User: On the flagellar brake protein from Priestia, an arginine sits in a loop next to a phenylalanine, offering a binder a positive charge beside a greasy patch. I have a 93-residue minibinder modelled against that site.
Target sequence: MIKAGMRLTLESGHRESTLQQTYRCKVVEFTEDVIYISYPLNEETQRSAFLLKGTKLLATFIGYNQNVYTFPTEVTGREIKGMPVVKLFYPGDKKLKSIQRRNFSVCRLQ
Starting design: QEEEEEEETLPVESVEEVRNILRRLLKESPEFKYYEIHIRFRVGGRLYEMEAYMDSSWSEDSVEEFIEYLRERLSYLGGEVKDMTVTIIRVRQ

Predicted structure:
């Protein structure tokens, strides 16, 4: 479940191919099948990154109850919604993959 | 990046000059694996930096998409743009 104000981590392409980049952005708005995000920031260089329409990404966010979710997505466009935003395709809740760690979050004492 | 890299920095006075630079890169010999493009400029004394990775998948339409992205960003910032440069890093195969 994605809401405005959430942070997304975006990972470019196939992890074994050419350039592997990690970006950070914020969700500006979420509608039915479109996620509007702030311009991605390359985590290593801290520069604003241009991503071509059609660029495939793996998005990751921390959801409700501290679960981590990932989903495949794609840049579908850009527009101005009070600020410059990038549009990402939301593939639906069926495509979310989660790491369920609630029962294993307890730290072990020495 | 194990390949030899060549770096070139060009001052530009307009977005149109950026377009012309990128269009020239599309026509360069395919000997380069990709280009790393950095745009730097100041608005209101604040420095802004942008990057893109231009590989063989780019076309004239891709360049226009990048130019539209740049124009939208500049329009949102709203002030006079100063000291704009394009840095091109050519990465060979």
């Amino acid at each position: 479940m994605i809401k405005a104000g959430m942070r997304l981590t975006l990972e470019s392409g196939h992890r074994e191919s050419t350039l592997q980049q990690t970006y950070r952005c914020k969700v500006v708005e979420f509608t039915e099948d479109v996620i509007y995000i702030s311009y991605p920031l390359n985590e290593e260089t801290q520069r604003s990154a241009f991503l071509l329409k059609g660029t495939k990404l793996l998005a990751t966010f921390i959801g409700y109850n501290q679960n981590v979710y990932t989903f495949p997505t794609e840049v579908t466009g850009r527009e101005i919604k009070g600020m410059p935003v990038v549009k990402l395709f939301y593939p639906g809740d069926k495509k979310l993959k989660s790491i369920q760690r609630r029962n294993f979050s307890v730290c072990r004492l020495q | 990046q194990e390949e030899e890299e060549e770096e070139e920095t060009l001052p530009v006075e307009s977005v149109e000059e950026v377009r012309n630079i990128l269009r020239r890169l599309l026509k360069e010999s395919p000997e380069f694996k990709y280009y790393e493009i950095h745009i730097r400029f100041r608005v209101g004394g604040r420095l802004y930096e942008m990057e893109a990775y231009m590989d063989s998948s780019w076309s004239e339409d891709s360049v226009e998409e990048f130019i539209e992205y740049l124009r939208e960003r500049l329009s949102y910032l709203g002030g006079e743009v100063k000291d704009m440069t394009v840095t091109i890093i050519r990465v060979r195969q």
How does the design meet that arginine?

Advisor: The arginine is the target's R47, and the phenylalanine is F50. Whatever I call binding here is computed, structures and outcomes alike; none of it is measured. In the model, the binder's strand 3 runs along the target's 47–50 stretch, with E49 and E51 near R47 and A52 against F50. The binder's helix 2 covers the other side: E65 pairs with the target's R78, while F66 and Y69 lie against F50. The starting design is the first baseline, and a variant replaces it only if it is predicted to do better.

User: Start with E51, in the middle of strand 3. Its side chain forms a salt bridge with the target's R47 and hydrogen bonds with N42 and T45, and its backbone pairs with S48 and F50. What does the swap E51L do?

Advisor: The predicted effect is strongly negative, so the baseline stays. The model can no longer place the binder with confidence, which leaves no new contacts to read. Leucine is close to glutamate in size but has no charge or hydrogen-bonding group, so the likely loss is the polar partner for R47, N42 and T45.

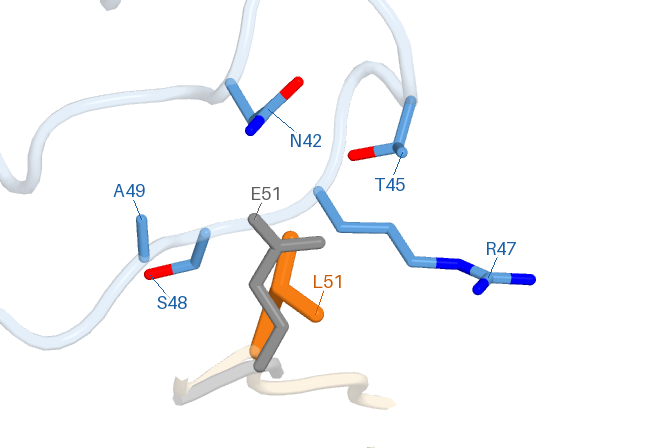
E51L in close-up, with the old side chain in gray, the new one in orange and the target's N42, T45, R47, S48 and A49 in blue. Here and below, any dashes link polar atoms that lie close in one sampled model; a bond that most other predictions lack is treated as absent in the text.

User: Now a variant with three swaps, E51T+Y53L+Y76E. Y53, also on strand 3, touches the target's L19 and Q21. Y76, on helix 2, rests on M83 and P84. Does a smaller polar residue at 51 fare differently?

Advisor: This variant is far inferior by the score, and the baseline is kept. Again there is no trustworthy placement. Threonine can hydrogen-bond but carries no charge for R47, which may contribute. The three swaps came together, though, so the blame can't be divided among them.

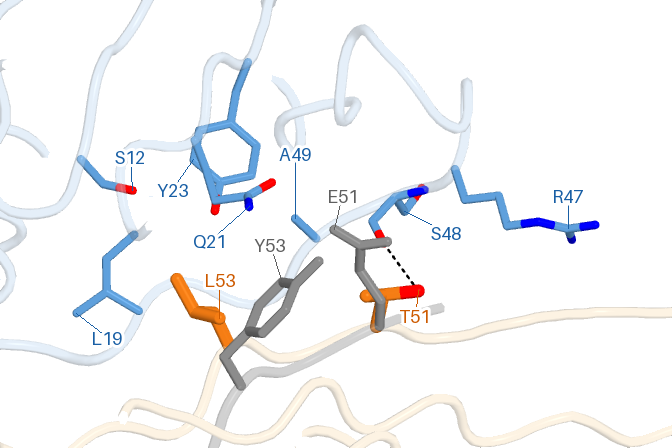
E51T and Y53L in close-up, with the target's S12, L19, Q21, Y23, R47, S48 and A49.

User: Let's go to helix 2. E72 makes only marginal contact with the target's Y39, R78, I80 and P84. What about E72D, the same charge on a shorter side chain?

Advisor: It is expected to be a stronger binder, by a clear margin, and becomes the new baseline. D72 now rests on the target's I80. Nearby, the binder's Y69 gains two hydrogen bonds, one from its backbone to Y39 and one from its side chain to the backbone of A49. The shorter acid may let the helix settle closer, but that is an inference.

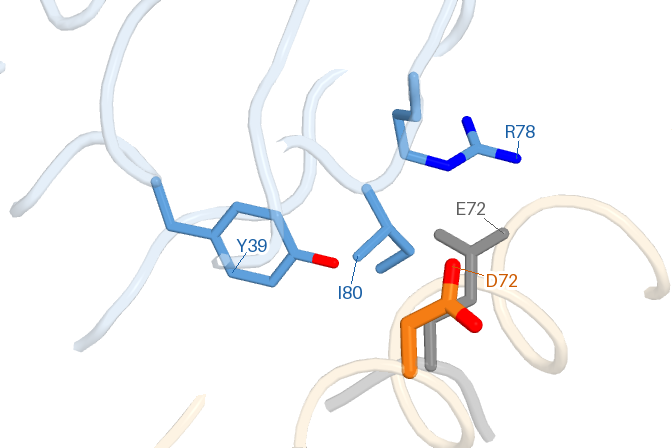
E72D in close-up, with the target's Y39, R78 and I80.

User: With D72 in place, take E68 on the same helix. It forms a salt bridge with the target's R78. Does E68Q give up something important?

Advisor: Apparently not: the score is essentially level, and the baseline stays as it is. Q68 has no charge and makes no lasting contact with the target. E65 also forms a salt bridge with R78, so the one from E68 may be partly redundant.

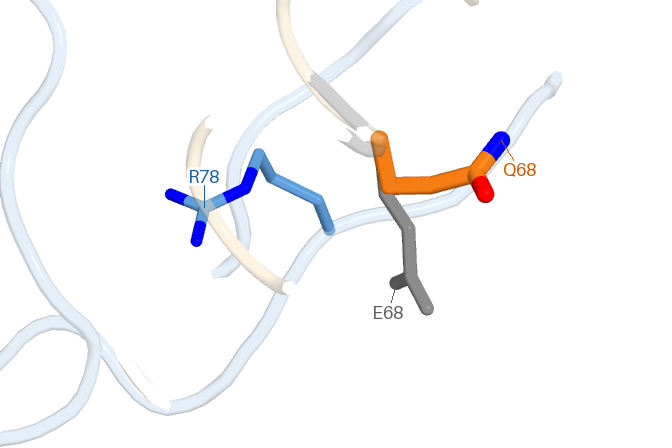
E68Q in close-up, with the target's R78.

User: Then H38Y+E68Q+Y69W. H38, on strand 2, lies against the target's R47. Y69 touches Y39, F50 and R78, and its side chain hydrogen-bonds to S48 and to the backbone of A49. How does that variant compare?

Advisor: No real difference is predicted, so the baseline holds. Y38 still lies against R47, and Q68 again makes no lasting contact. W69 loses the side-chain hydrogen bonds but spreads over S48 and A49 as well as Y39, F50 and R78. Its larger aromatic surface may offset the lost polar links.

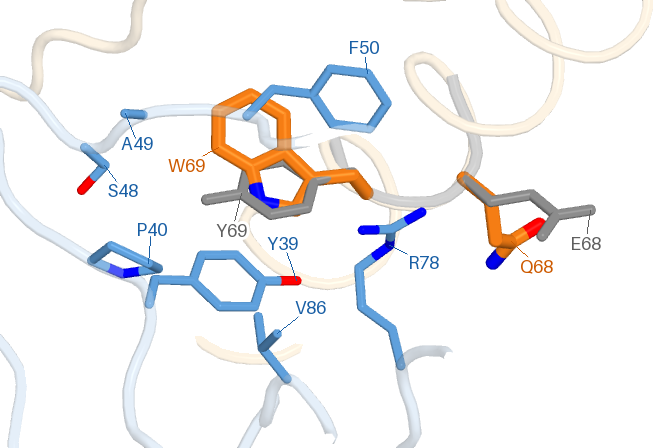
Y69W and E68Q in close-up, with the target's Y39, P40, S48, A49, F50, R78 and V86.

User: Suppose H38 is left alone and the variant is E68Q+Y69W+R73K. R73, further along helix 2, touches the target's Y39 and hydrogen-bonds to S48.

Advisor: This one is clearly superior by the score, and all three swaps join E72D in the baseline. W69 makes the same broad contact as before. K73 keeps its touch on Y39 but drops the bond to S48, while the binder's M50 now reaches Y39 and S48. E68Q alone changed nothing, so the gain probably involves Y69W, R73K or the two together; no variant separates them.

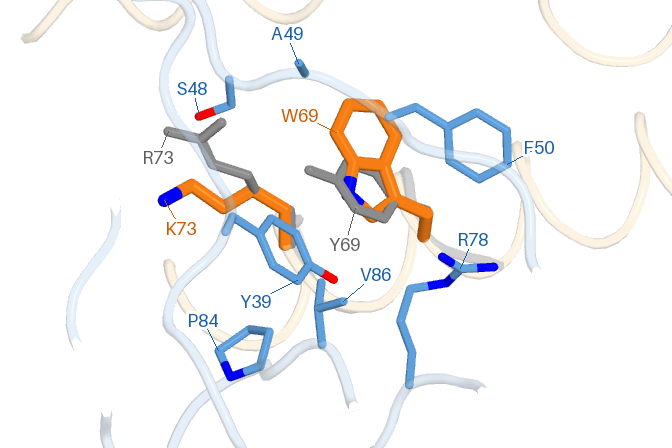
Y69W and R73K in close-up, with the target's Y39, S48, A49, F50, R78, P84 and V86.

User: Against that new baseline, consider E51V+Y53Q+F66L. E51 and Y53 have the contacts we covered, and F66 on helix 2 lies against the target's F50.

Advisor: It is expected to be a weaker binder, plainly so, and is set aside. This time the pose holds. V51 keeps its backbone pairing with S48 and F50 and still touches R47, but the salt bridge and the bonds to N42 and T45 are gone. Q53 only grazes L19 and Q21, and L66 stays on F50. Elsewhere, W58 gains L52, H38 loses R47 and M50 loses Y39. The missing charge at 51 is a plausible cause, though not an isolated one.

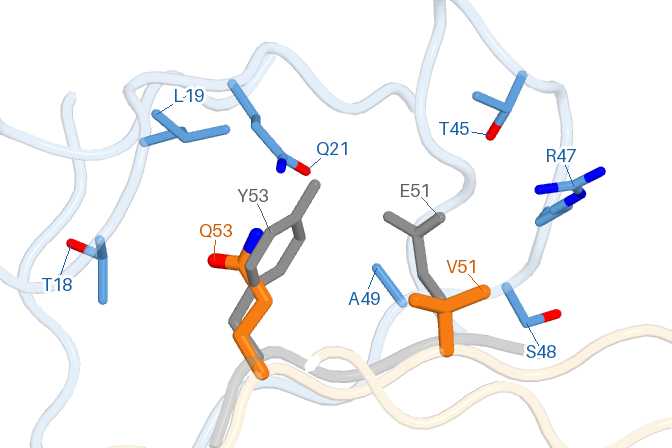
E51V and Y53Q in close-up, with the target's T18, L19, Q21, T45, R47, S48 and A49.

User: What about E49D+E65S+F66V? E49 touches the target's R47 and pairs backbone to backbone with S48. E65 forms a salt bridge with R78, hydrogen-bonds to the backbone of K53 and also touches F50 and L52.

Advisor: The predicted effect is negative, and large; the baseline remains. D49 actually gains a salt bridge with R47, and V66 still meets F50. S65, however, touches only F50. W58 picks up L52, but M50 loses S48, W69 loses its backbone bond to Y39, and the binder's R40 comes near R47, positive beside positive. Serine is too short and uncharged to replace E65's link to R78, which may explain much of the drop, but three swaps moved at once.

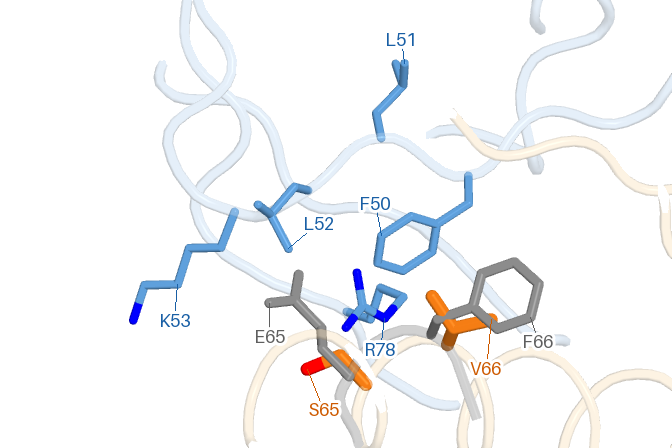
E65S and F66V in close-up, with the target's F50, L51, L52, K53 and R78.

User: Next, K33L+S62A+Y76F. K33, on strand 2, has no lasting target contact. S62, on helix 2, touches the target's L52, and Y76 sits on M83 and P84.

Advisor: The score barely moves, so nothing is carried forward. L33 still makes no lasting contact, A62 stays on L52, and F76 stays on M83 and P84. The simplest reading is that the hydroxyls of S62 and Y76 contribute little here.

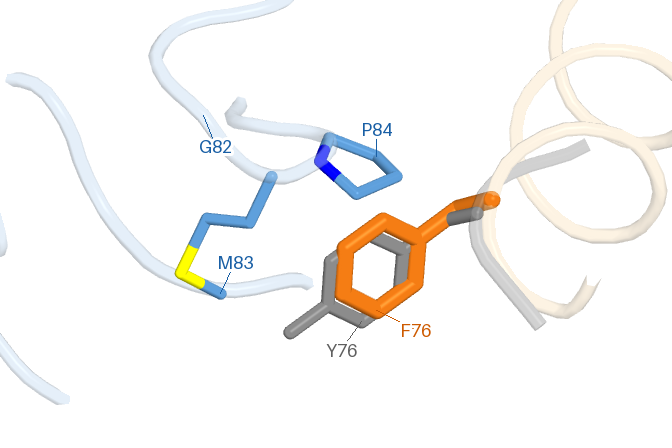
Y76F in close-up, with the target's G82, M83 and P84.

User: Y53 has only been changed in company so far. Alone, does Y53H disturb its contacts with the target's L19 and Q21?

Advisor: Somewhat, yet the variant comes out on a par with the baseline, which stays. H53 keeps L19 and loses Q21, while W58 gains L52 and M50 loses S48. Histidine is a smaller ring, which fits the reduced reach, and the contact with Q21 seems to be worth little.

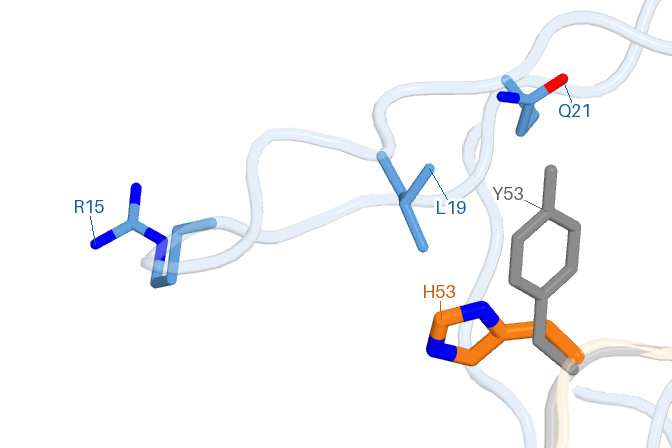
Y53H in close-up, with the target's R15, L19 and Q21.

User: Now E51D+Y53F+E65K. That keeps an acid at 51, removes the hydroxyl at 53 and reverses the charge at 65, where E65 pairs with the target's R78.

Advisor: It is far inferior by the score, and the baseline is retained. The binder shifts to a different pose: D51 bonds to the target's Y23 and pairs its backbone with F50 and L52, F53 touches S12 and T55, and K65 makes no lasting contact. A positive charge at 65 would repel R78, a likely contributor, but the shorter acid at 51 could matter too.

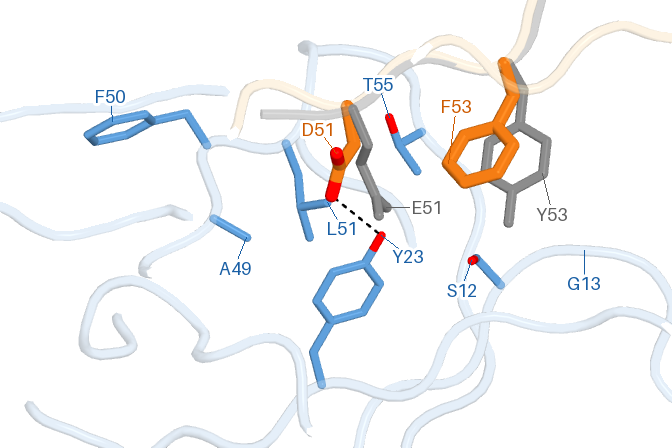
E51D and Y53F in close-up, the old binder laid onto the new pose, with the target's S12, G13, Y23, A49, F50, L51 and T55.

User: Y53Q appeared earlier among three swaps. What happens when it is the only one?

Advisor: The outcome is a near tie, and the baseline stands. Q53 leaves L19 and Q21 and hydrogen-bonds to the target's R15 instead, so a new polar contact may make up for the lost aromatic one. It also suggests that Y53Q alone does not explain the weaker result with E51V and F66L.

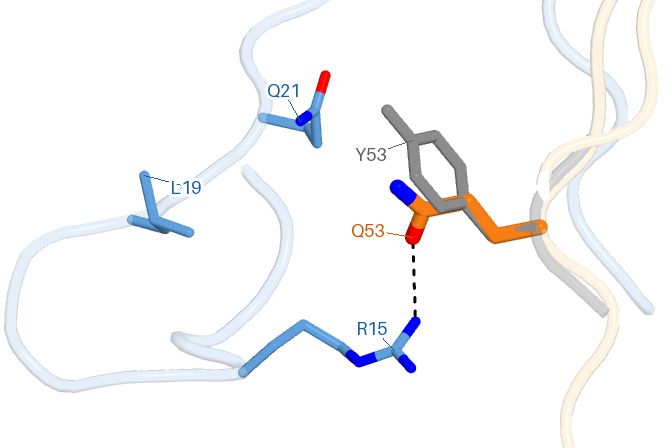
Y53Q in close-up, with the target's R15, L19 and Q21.

User: K33 has no lasting contact to lose. Could K33R, which keeps the positive charge, find one?

Advisor: It does, but the prediction is neutral and the swap is not adopted. R33 touches the target's S17 and hydrogen-bonds to it, and W58 gains L52. One extra polar contact at S17 seems to add little.

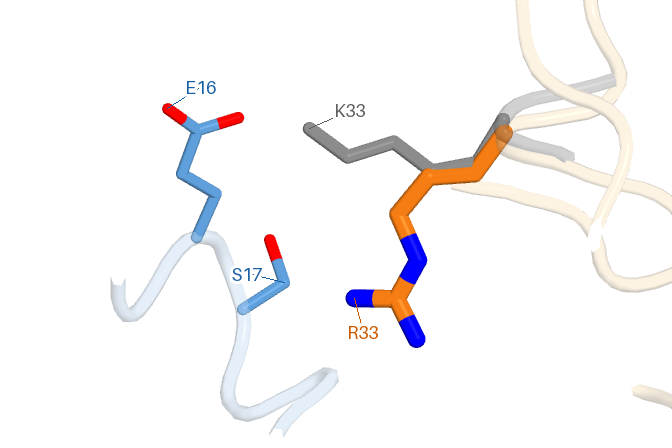
K33R in close-up, with the target's E16 and S17.

User: Then Y34Q+E51H+A52V. Y34, on strand 2, just brushes the target's L19, and A52 sits against F50 beside E51.

Advisor: A much weaker binder is expected, and the baseline is unchanged. The model loses its confident placement once more. Histidine cannot supply the negative charge that R47 meets in E51, a probable factor, though Y34Q and A52V are not ruled out.

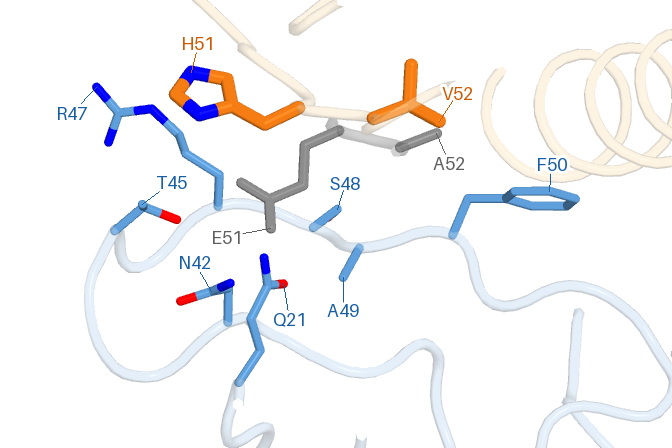
E51H and A52V in close-up, with the target's Q21, N42, T45, R47, S48, A49 and F50.

User: Back to helix 2, where W69 covers the target's Y39, S48, A49, F50 and R78. How much of that survives W69V?

Advisor: Only part, and the predicted effect is heavily negative, so W69 stays. V69 still touches Y39, F50 and R78 but loses S48, A49 and the backbone bond to Y39. Y34 gains S17, while M50 lets go of Y39 and Y53 of L19. As a single swap, this points directly at position 69: valine is probably too small to fill the space.

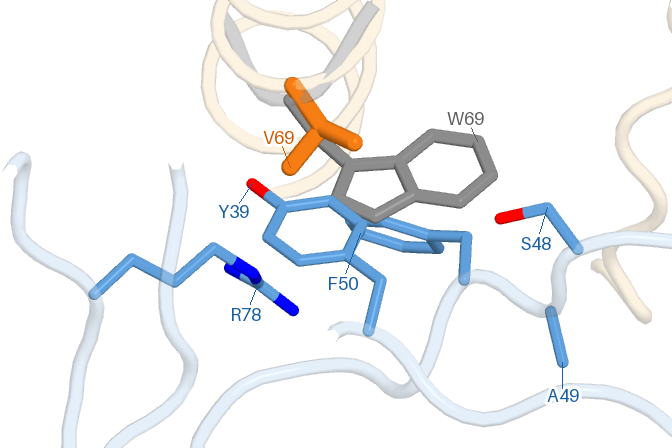
W69V in close-up, with the target's Y39, S48, A49, F50 and R78.

User: And E51Y+S62Y+Y76F, which puts a large aromatic at both 51 and 62?

Advisor: By the score it falls far below the baseline, which stays in place. No reliable pose comes out. Y76F was harmless in an earlier trio, so suspicion falls on E51Y, S62Y or both. Tyrosine at 51 is bulkier than glutamate and brings no charge for R47.

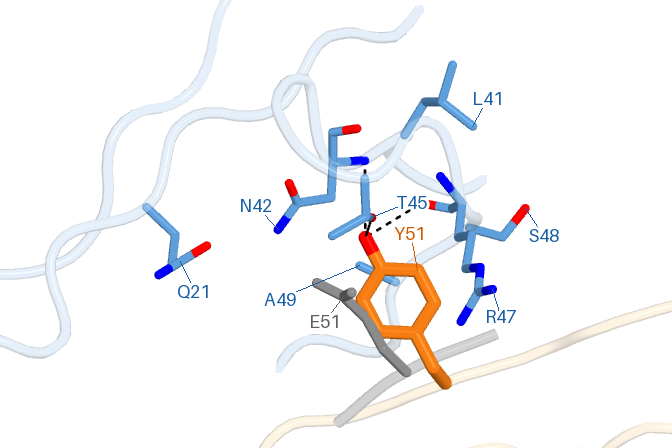
E51Y in close-up, with the target's Q21, L41, N42, T45, R47, S48 and A49.

User: So which design ends up best, and what separates it from the start?

Advisor: The variant that brought in E68Q+Y69W+R73K on top of E72D. It is predicted to be far better than the starting design, with a confident modelled interface, though whether it truly binds is unknown.
Final design: QEEEEEEETLPVESVEEVRNILRRLLKESPEFKYYEIHIRFRVGGRLYEMEAYMDSSWSEDSVEEFIQWLRDKLSYLGGEVKDMTVTIIRVRQ

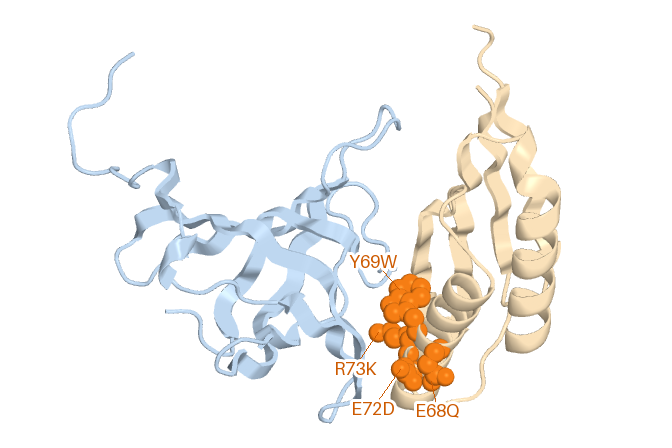
The whole final complex, target in pale blue and binder in pale orange, with the side chains that differ from the start as orange spheres.

User: What does this target want from a binder, then?

Advisor: Above all, the predictions favor glutamate at binder position 51, where it meets the target's R47, N42 and T45. Leucine alone was enough to lose the pose, and every variant with threonine, valine, aspartate, histidine or tyrosine there also scored worse, though always alongside other swaps. Position 69 favors a large aromatic over the target's Y39 and F50; tyrosine and tryptophan both serve, and valine does not. Aspartate at 72 is favored over glutamate.

Position 65 probably needs its glutamate for R78 and K53, since serine and lysine appeared only in failing variants, but neither was tested alone. F66 is similarly uncertain. K73 belongs to the best design without having been isolated. Positions 33, 53 and 68 look forgiving, and 62 and 76 accepted alanine and phenylalanine together. What to avoid, then, is an uncharged side chain facing R47, a small one at 69 and, more tentatively, a positive one facing R78.